The binder, an antibody Fv, covers a mostly helical face of the Transcription initiation protein from Microbacteriaceae, which may be shown here as a single domain. This face mixes acidic side chains, a few small greasy patches and two arginines, and a short loop runs into it. Everything below, structures and outcomes alike, is computed: a model judges how well each candidate should bind, and nothing has been measured.

Target sequence: MTHYLISFPSEAMVLSEEDFAIVVDTSHDVVREMRDAGVLVFAGGIDEGTPPVRVGADNAVSTGTYPQTVGLTGGFTVIDVATREEAVQWAARVAAGCRCTQELRAFHPDDLSRP

Starting design: VH: EVQLVQSGAEVKKPGASVKVSCKASGYTFTSYNMYWVRQAPGQGLEWIGEINPKKGGTNFNEKFKSRATLTVDTSTSTAYLELSSLRSEDTAVYYCARGLYLDYWGQGTLVTVSS VL: DIQMTQSPSSLSASVGDRVTITCKASQNILKYVAWFQQKPGKAPKGLIRSATTLESGVPSRFSGSGSGTDFTLTISSLQPEDFATYYCQQLFSPPYTFGQGTKVEIK

Backbone model:
């Protein structure tokens, strides 16, 4: 079993405002489908109204991101599935529910990240 | 009152192109995607494609993707369907409709393709 | 592409009859089906969204049911103005395909 990250940046979702409200509903129904299938670990959107900060080991807080993550926005879904093929199939259903193409990344196995 | 008013009937020869207009009024044009549907004489409804009028993003039925172009002019609240390389099978009434649920429809534009 | 298969393709009925039209999706589309009515020479008119929700102004004799792959439109007591062709449409994933239609004719 491997955790996979399914994600899209906010700019990839090219819907009108009214159609976006409908897609929020369809994407939530796909998330419920994943939960009911027992594969859902987490799903959520980045709160873009809360600016990102960098936090140092001494609790120092500075504004902004690393340059490489300035576009780390949009929606994120983490699933736990047996194969990459299964992960691709779930990513395709998320893409249908969100009306936008999803990026798929695998996590390394880590026993500490499992309940 | 929401209205979608389409351009008049067209007669075309095989190989030509046609451009059908759809002028919207009574709502915020950029808040809804515009959808295009056609109906051949005596036949059912066929989804052609959609356009996001704010950002210009499109989706097409693969059947039409190589020959169809969807555009908008937000300054006139007008959507356009252009279909090229016309065949006799393209003889149909072409409709525009507003939003994912197609809640308002244009009156239809008959395009006749004959030699 | 998701295929939508309606049955029957046509039916004859009398005023007051209960009419049932079915639509089957080629894959799970959750609740995301709409139903339309079309009279000759007119644009289609929406009846039902999200499988069960009546559009504004649609008489309560129309109802929708189903989820997943199997959906039904029911007219509980057919009226003279209900003789028309009816279409389902899936709204889960583009292309948003229609069923082939069901013509309801006077007997």
């Amino acid at each position: 079993m491997t955790h996979y990250l399914i994600s899209f940046p906010s700019e990839a979702m090219v819907l009108s405002e009214e159609d976006f409200a409908i897609v929020v509903d369809t994407s939530h129904d796909v998330v419920r489908e994943m939960r009911d299938a027992g594969v859902l670990v987490f799903a959520g959107g980045i709160d873009e109204g809360t600016p990102p900060v960098r936090v140092g080991a001494d609790n120092a807080v500075s504004t902004g991101t690393y340059p490489q993550t300035v576009g780390l926005t949009g929606g994120f879904t983490v699933i736990d599935v047996a194969t990459r093929e299964e992960a691709v199939q779930w990513a395709a259903r998320v893409a249908a529910g969100c009306r936008c193409t999803q990026e798929l990344r695998a996590f390394h196995p880590d026993d500490l990240s499992r309940p | 009152e929401v209205q979608l008013v389409q351009s008049g009937a067209e007669v075309k020869k095989p190989g030509a192109s046609v451009k059908v207009s759809c002028k919207a009024s009574g709502y915020t044009f950029t808040s809804y995607n515009m959808y295009w549907v056609r109906q051949a004489p005596g036949q059912g409804l066929e989804w052609i494609g959609e356009i996001n009028p704010k950002k210009g993003g499109t989706n097409f039925n693969e059947k039409f993707k190589s020959r169809a172009t969807l555009t908008v002019d937000t300054s006139t609240s007008t959507a356009y369907l252009e279909l090229s390389s016309l065949r006799s099978e393209d003889t149909a009434v072409y409709y525009c409709a507003r939003g994912l649920y197609l809640d308002y429809w244009g009156q239809g534009t008959l395009v006749t393709v004959s030699s | 592409d998701i295929q939508m298969t309606q049955s029957p393709s046509s039916l004859s009925a009398s005023v007051g009859d209960r009419v049932t039209i079915t639509c089957k999706a080629s894959q799970n589309i959750l609740k995301y089906v709409a139903w339309f009515q079309q009279k000759p020479g007119k644009a289609p008119k929406g009846l039902i969204r999200s499988a069960t929700t009546l559009e504004s102004g649609v008489p309560s004799r129309f109802s929708g049911s189903g989820s997943g792959t199997d959906f039904t439109l029911t007219i509980s007591s057919l009226q003279p103005e209900d003789f028309a062709t009816y279409y389902c449409q899936q709204l889960f994933s583009p292309p948003y395909t229609f069923g082939q239609g069901t013509k309801v004719e006077i007997k």

Residues are numbered sequentially along each chain, not by an antibody scheme. Binder residues carry the prefix H: (heavy chain) or L: (light chain); residues without a prefix belong to the target.

In the starting design, the heavy chain sits over the loop from M13 to S16 and the helix that follows, with E18, D19 and I22. The light chain covers T26, D29 and V30 further along, plus R93, A96 and R99 from a second stretch. Each candidate changes the baseline, meaning the best design so far, and replaces it only if it is predicted to be better.

## Trial 1: H:G99R/H:L100K/L:Y96W

What happens when two positive charges enter CDR-H3 and a larger aromatic enters CDR-L3? In the baseline, H:G99 makes only slight contact with D19. H:L100 bonds to D19 through its backbone and rests its side chain on I22. L:Y96 hydrogen-bonds to R99 and stacks against it.

Result: the candidate is predicted to impair binding severely, and the baseline stays. The model cannot place the three new residues with confidence. One possible reason is that lysine is a poor substitute for leucine beside I22, but the mutations came together, so none can be blamed alone.

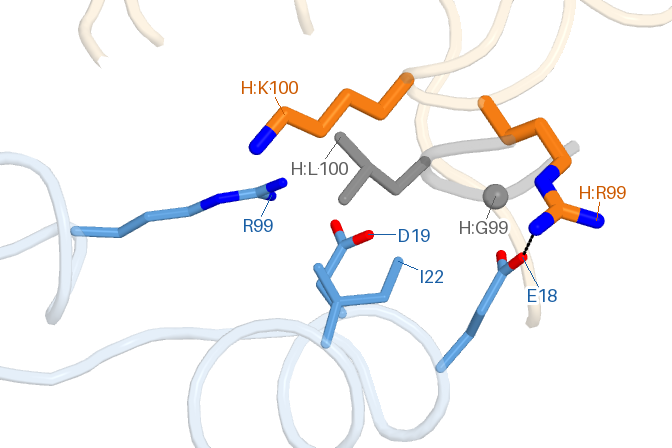
Close-up of H:L100K and H:G99R with target residues E18, D19, I22 and R99; the old side chains are gray, the new ones orange and the target blue. Each close-up shows one of several predicted models, with close polar atoms joined by dashes; the text follows the consensus of the predictions, so the two can differ.

## Trial 2: H:N33V

Can a greasy side chain of similar size stand in for asparagine in CDR-H1? The side chain of H:N33 hydrogen-bonds to the backbone of S16 and to D19, while its own backbone also bonds to S16.

Result: a large predicted loss, so the baseline is unchanged. No trustworthy placement emerges for the valine. The likely reason is polarity: valine's side chain cannot form the hydrogen bonds that asparagine's does.

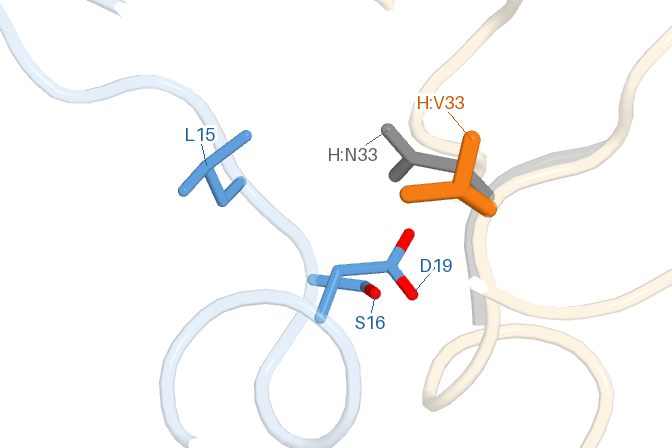
Close-up of H:N33V, laid onto the earlier design's pose, with target residues L15, S16 and D19.

## Trial 3: H:N52S

How much does the asparagine in CDR-H2 matter? The side chain of H:N52 hydrogen-bonds to the backbone of V14 and lies against that residue.

Result: the mutation is predicted to be harmless, with binding about the same, and the baseline is kept. Serine makes only light contact with V14, L15 and S16. Perhaps a small polar group is enough here.

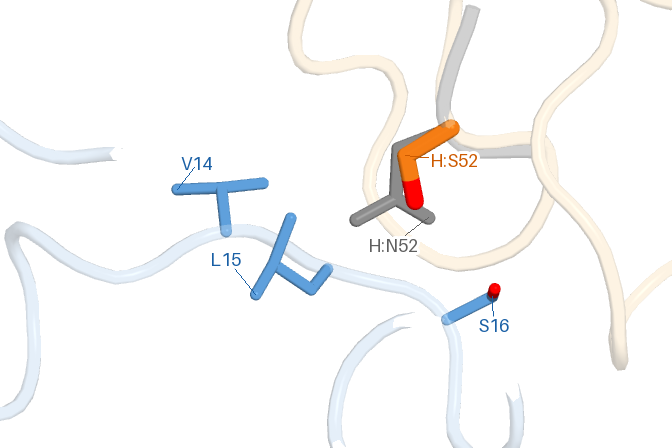
Close-up of H:N52S with target residues V14, L15 and S16.

## Trial 4: L:Y32D

What if the tyrosine in CDR-L1 becomes a short acid? L:Y32 packs on T26 and hydrogen-bonds to D29.

Result: the mutation is expected to reduce affinity sharply, and the baseline stands. The aspartate has no reliable modelled position. A plausible reason is the loss of the aromatic ring, which a short side chain cannot replace.

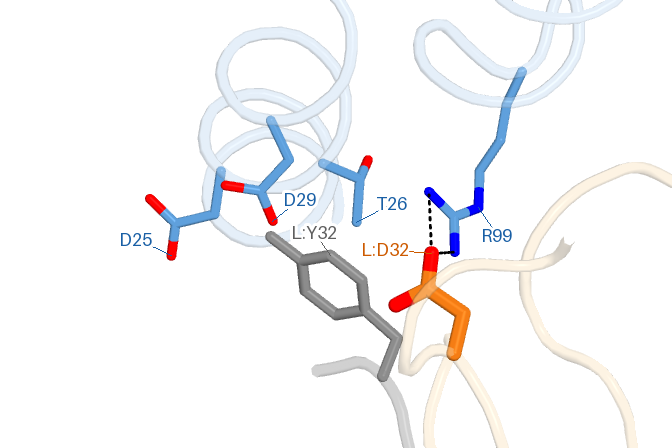
Close-up of L:Y32D with target residues D25, T26, D29 and R99.

## Trial 5: H:Y32M/L:F92Y/L:Y96A

Can three aromatic positions be altered at once? H:Y32 packs on E18. L:F92 fills a patch formed by V30, R93 and A96. L:Y96 both hydrogen-bonds to R99 and packs on it.

Result: the candidate is predicted to be harmful, though not as drastically as some others, and the baseline remains. None of the three replacements is confidently placed. Alanine is too small to reach R99 as tyrosine does, which may contribute, but the trial cannot separate the three effects.

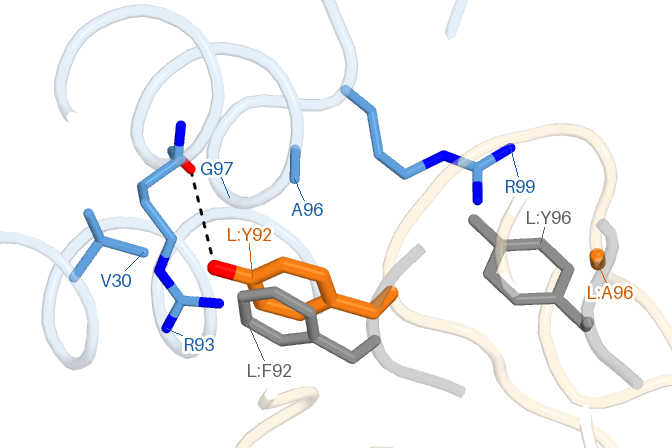
Close-up of L:F92Y and L:Y96A with target residues V30, R93, A96, G97 and R99.

## Trial 6: H:G57M

Does a long, greasy side chain at the edge of CDR-H2 find something to hold? H:G57 barely reaches V14.

Result: no real change is predicted, so the baseline is not replaced. Methionine does cover A12, M13 and V14, and L:N28 picks up a hydrogen bond to E33. Yet the salt bridge from L:K31 to D29 disappears, as does the packing of L:Y96 on R99. The new contact may simply be offset by these losses.

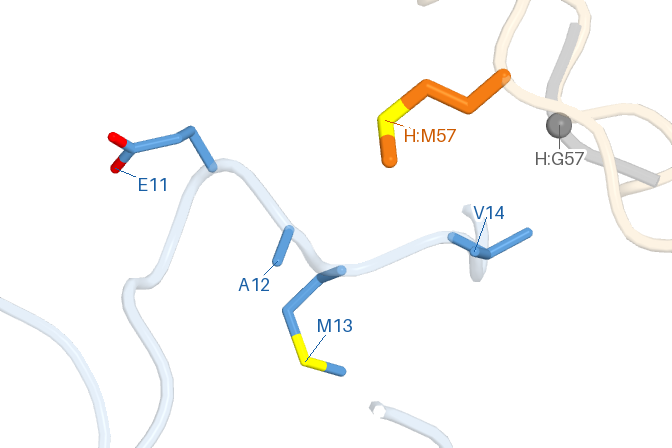
Close-up of H:G57M with target residues E11, A12, M13 and V14.

## Trial 7: H:N52D/H:T58S/L:P94F

What do an acid and a smaller hydroxyl residue in CDR-H2 do, combined with a new aromatic in CDR-L3? H:N52 contacts V14 as before, while H:T58 and L:P94 have no lasting contact with the target.

Result: the candidate is predicted to improve binding and becomes the new baseline. H:D52 still packs on V14, H:S58 grazes it, and L:F94 now lies on R99. L:F92 also extends to T26, while the L:K31 salt bridge with D29 is lost. An aromatic ring beside a positive arginine is a favorable pairing and may help, but the gain belongs to the three mutations together.

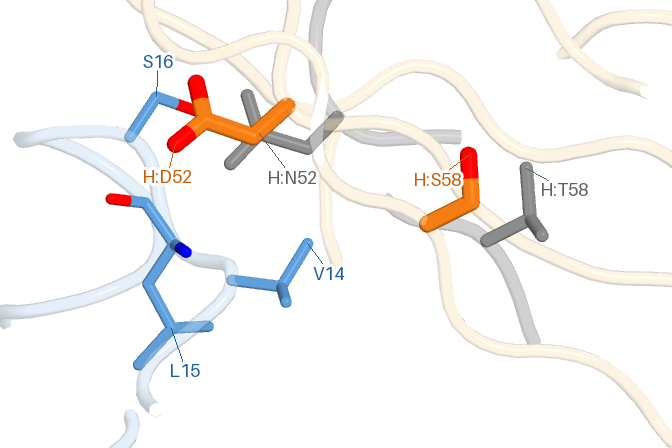
Close-up of H:N52D and H:T58S with target residues V14, L15 and S16.

## Trial 8: H:Y101K

Can lysine do the job of tyrosine in CDR-H3? H:Y101 packs on I22.

Result: a predicted gain, and the candidate is carried forward as the baseline. Lysine still packs on I22, and neighboring H:L100 now packs on D19. H:E50 no longer sits uncomfortably near the like-charged D19. Lysine's long hydrocarbon stretch probably lets it keep the greasy contact despite its charge.

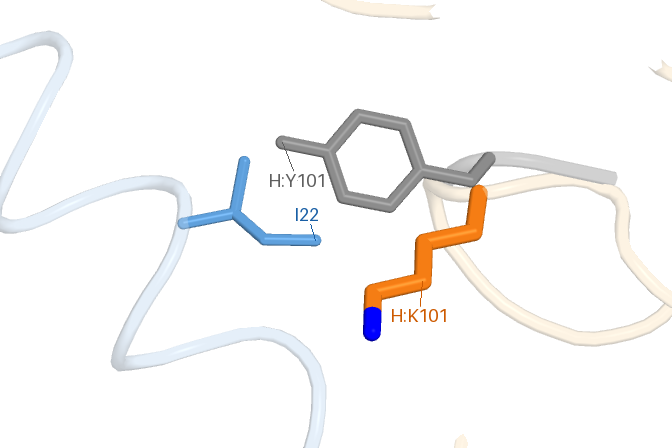
Close-up of H:Y101K with target residue I22.

## Trial 9: L:F94H

Is any aromatic ring good enough in this part of CDR-L3? L:F94 packs on R99.

Result: the mutation is predicted to impair binding, so the baseline holds. Histidine only brushes R99, and the salt bridge between H:E50 and R99 is lost, although the backbone of L:L91 gains a hydrogen bond there. Histidine's smaller, more polar ring likely covers the arginine less well.

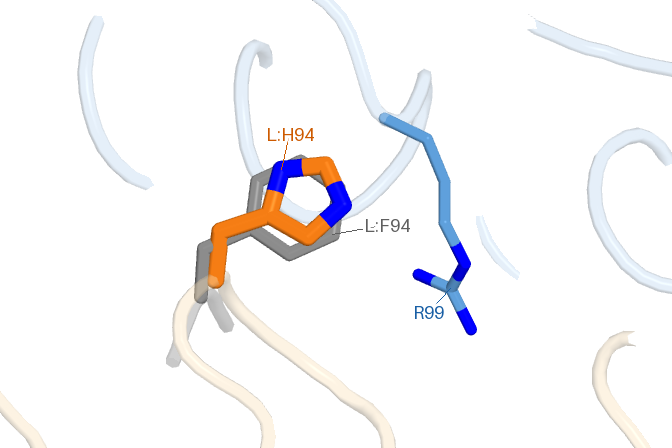
Close-up of L:F94H with target residue R99.

## Trial 10: H:D52L

What does leucine do where the baseline now has aspartate? H:D52 packs on V14.

Result: binding is expected to suffer badly, and the baseline stays put. Surprisingly, leucine packs on both V14 and L15, and H:N33 gains packing on D19. Contact alone therefore does not explain the drop. Leucine's lack of polarity is a reasonable suspect, since asparagine, serine and aspartate all fared better here.

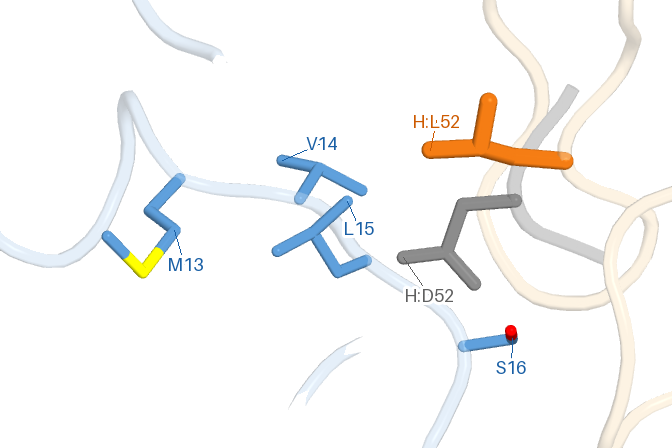
Close-up of H:D52L with target residues M13, V14, L15 and S16.

## Trial 11: L:Y32G

What remains if this CDR-L1 position loses its side chain altogether? In the current baseline, L:Y32 packs on T26 and D29, and its side chain hydrogen-bonds to D29 and to the backbone of D25.

Result: another large predicted loss, leaving the baseline as it was. The model finds no dependable placement for the glycine. As with aspartate earlier, the missing aromatic ring is the simplest explanation.

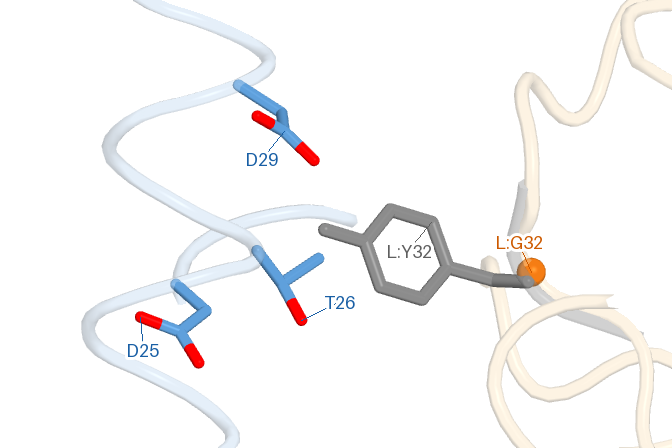
Close-up of L:Y32G, laid onto the earlier design's pose, with target residues D25, T26 and D29.

## Trial 12: L:S93Y

Can a large aromatic replace a small serine in CDR-L3? L:S93 has only slight contact with A96.

Result: affinity is expected to be enhanced, and this candidate becomes the baseline. The tyrosine hydrogen-bonds to R93 and packs on A96. Its greater size and its hydroxyl probably let it use a surface that serine could not.

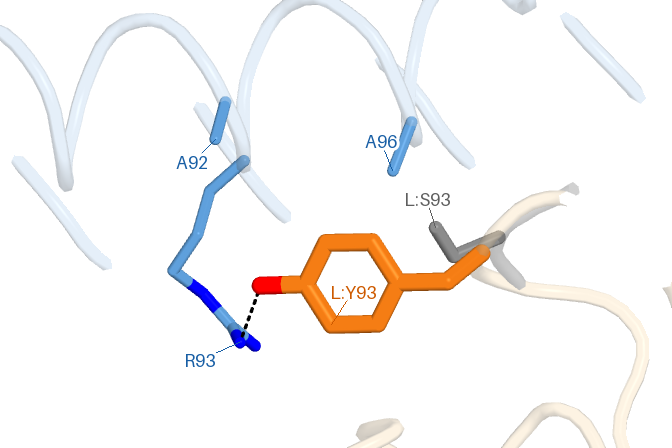
Close-up of L:S93Y with target residues A92, R93 and A96.

## Trial 13: L:F94K

How does a flexible, charged side chain fare at the position that faces R99? L:F94 still packs on that arginine.

Result: the mutation is predicted to be harmful, and the baseline is retained. Lysine keeps no steady hold on the target, and the H:E50 salt bridge with R99 goes too. Lysine and arginine are both positive, so repulsion is a likely factor.

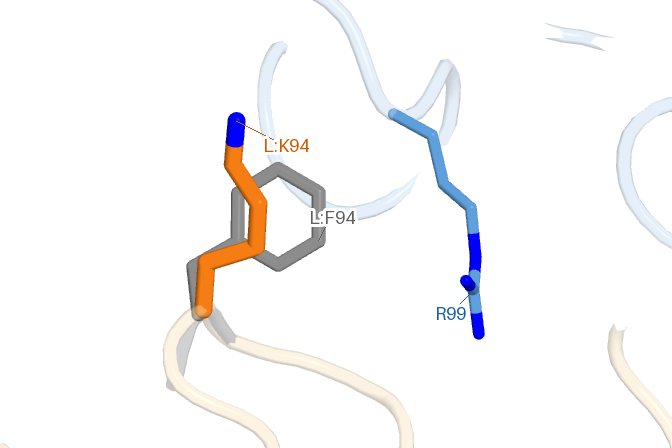
Close-up of L:F94K with target residue R99.

## Trial 14: H:Y35F

Does the hydroxyl on this CDR-H1 tyrosine matter? H:Y35 makes only marginal contact with R99.

Result: removing it is predicted to be helpful, and the candidate becomes the baseline. Phenylalanine touches R99 just as lightly, so the contacts do not explain the gain.

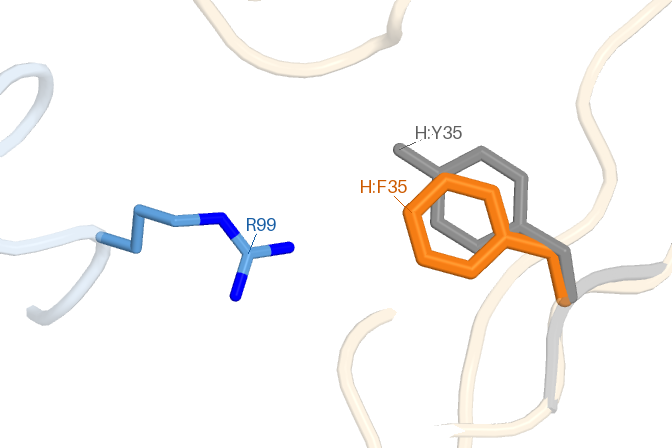
Close-up of H:Y35F with target residue R99.

## Trial 15: L:N28W

Would a big aromatic serve better than asparagine in CDR-L1? The side chain of L:N28 hydrogen-bonds to E33, and its backbone bonds to R93.

Result: a predicted loss, so the baseline stays in place. Tryptophan packs on E33 and R93, and L:L30 also reaches E33, but both of asparagine's hydrogen bonds vanish, along with the one from L:Y93 to R93. The added bulk may not make up for that lost polar contact.

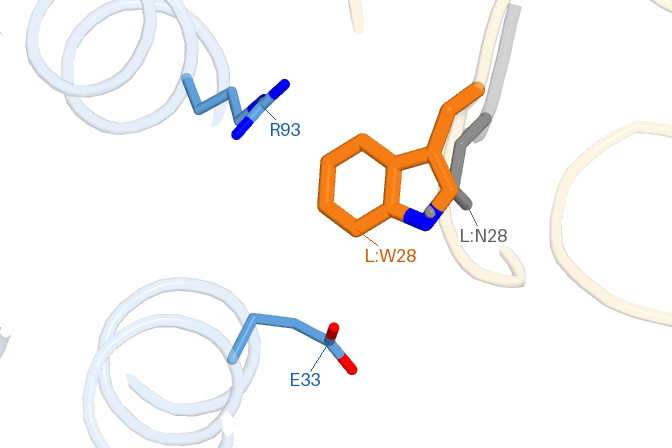
Close-up of L:N28W with target residues E33 and R93.

## The best design

The overall best is the candidate from trial 14, which carries H:Y35F, H:N52D, H:T58S, H:Y101K, L:S93Y and L:P94F. It is predicted to bind far better than the starting design.

Final design: VH: EVQLVQSGAEVKKPGASVKVSCKASGYTFTSYNMFWVRQAPGQGLEWIGEIDPKKGGSNFNEKFKSRATLTVDTSTSTAYLELSSLRSEDTAVYYCARGLKLDYWGQGTLVTVSS VL: DIQMTQSPSSLSASVGDRVTITCKASQNILKYVAWFQQKPGKAPKGLIRSATTLESGVPSRFSGSGSGTDFTLTISSLQPEDFATYYCQQLFYFPYTFGQGTKVEIK

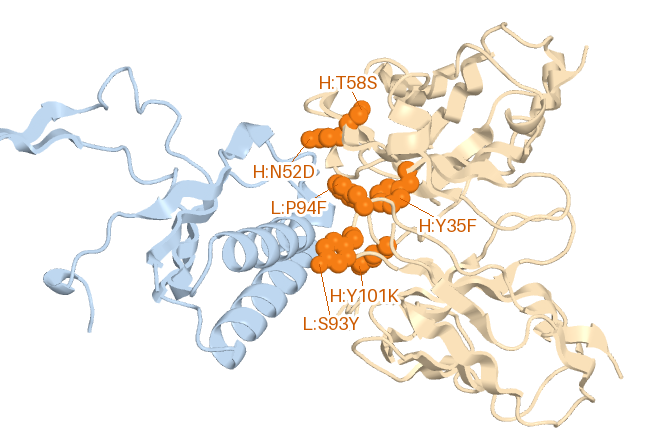
The whole final complex, with the target in pale blue, the binder in pale orange and the side chains that differ from the start as orange spheres.

## What this target wants from a binder

On the loop around V14 and S16, the predictions favor polar side chains. H:33 should stay asparagine, which bonds to the loop and to D19; valine there is costly. H:52 accepts asparagine or serine, and the best design uses aspartate, though its share of the gain was never isolated. Leucine at H:52 should be avoided, even though it makes more contact.

Near I22, lysine at H:101 is favored over tyrosine. H:L100 also covers I22, but its replacement was tested only alongside other mutations, so its importance is likely rather than shown. Phenylalanine at H:35 is favored for reasons the contacts leave open.

On the light chain, L:32 needs its tyrosine against T26 and D29, as both aspartate and glycine fail badly in the model. L:28 does better with asparagine than with bulky tryptophan. Tyrosine at L:93 suits R93 and A96.

R99 is best met by an aromatic and an acid: phenylalanine at L:94, preferred to histidine or lysine, and H:E50, which forms a salt bridge with it in the final model. L:Y96 and L:F92 appear to support this region, but they too were changed only in groups. Above all, the predictions advise against bringing positive charge to R99, removing the ring at L:32, or trading polar groups for grease beside the loop.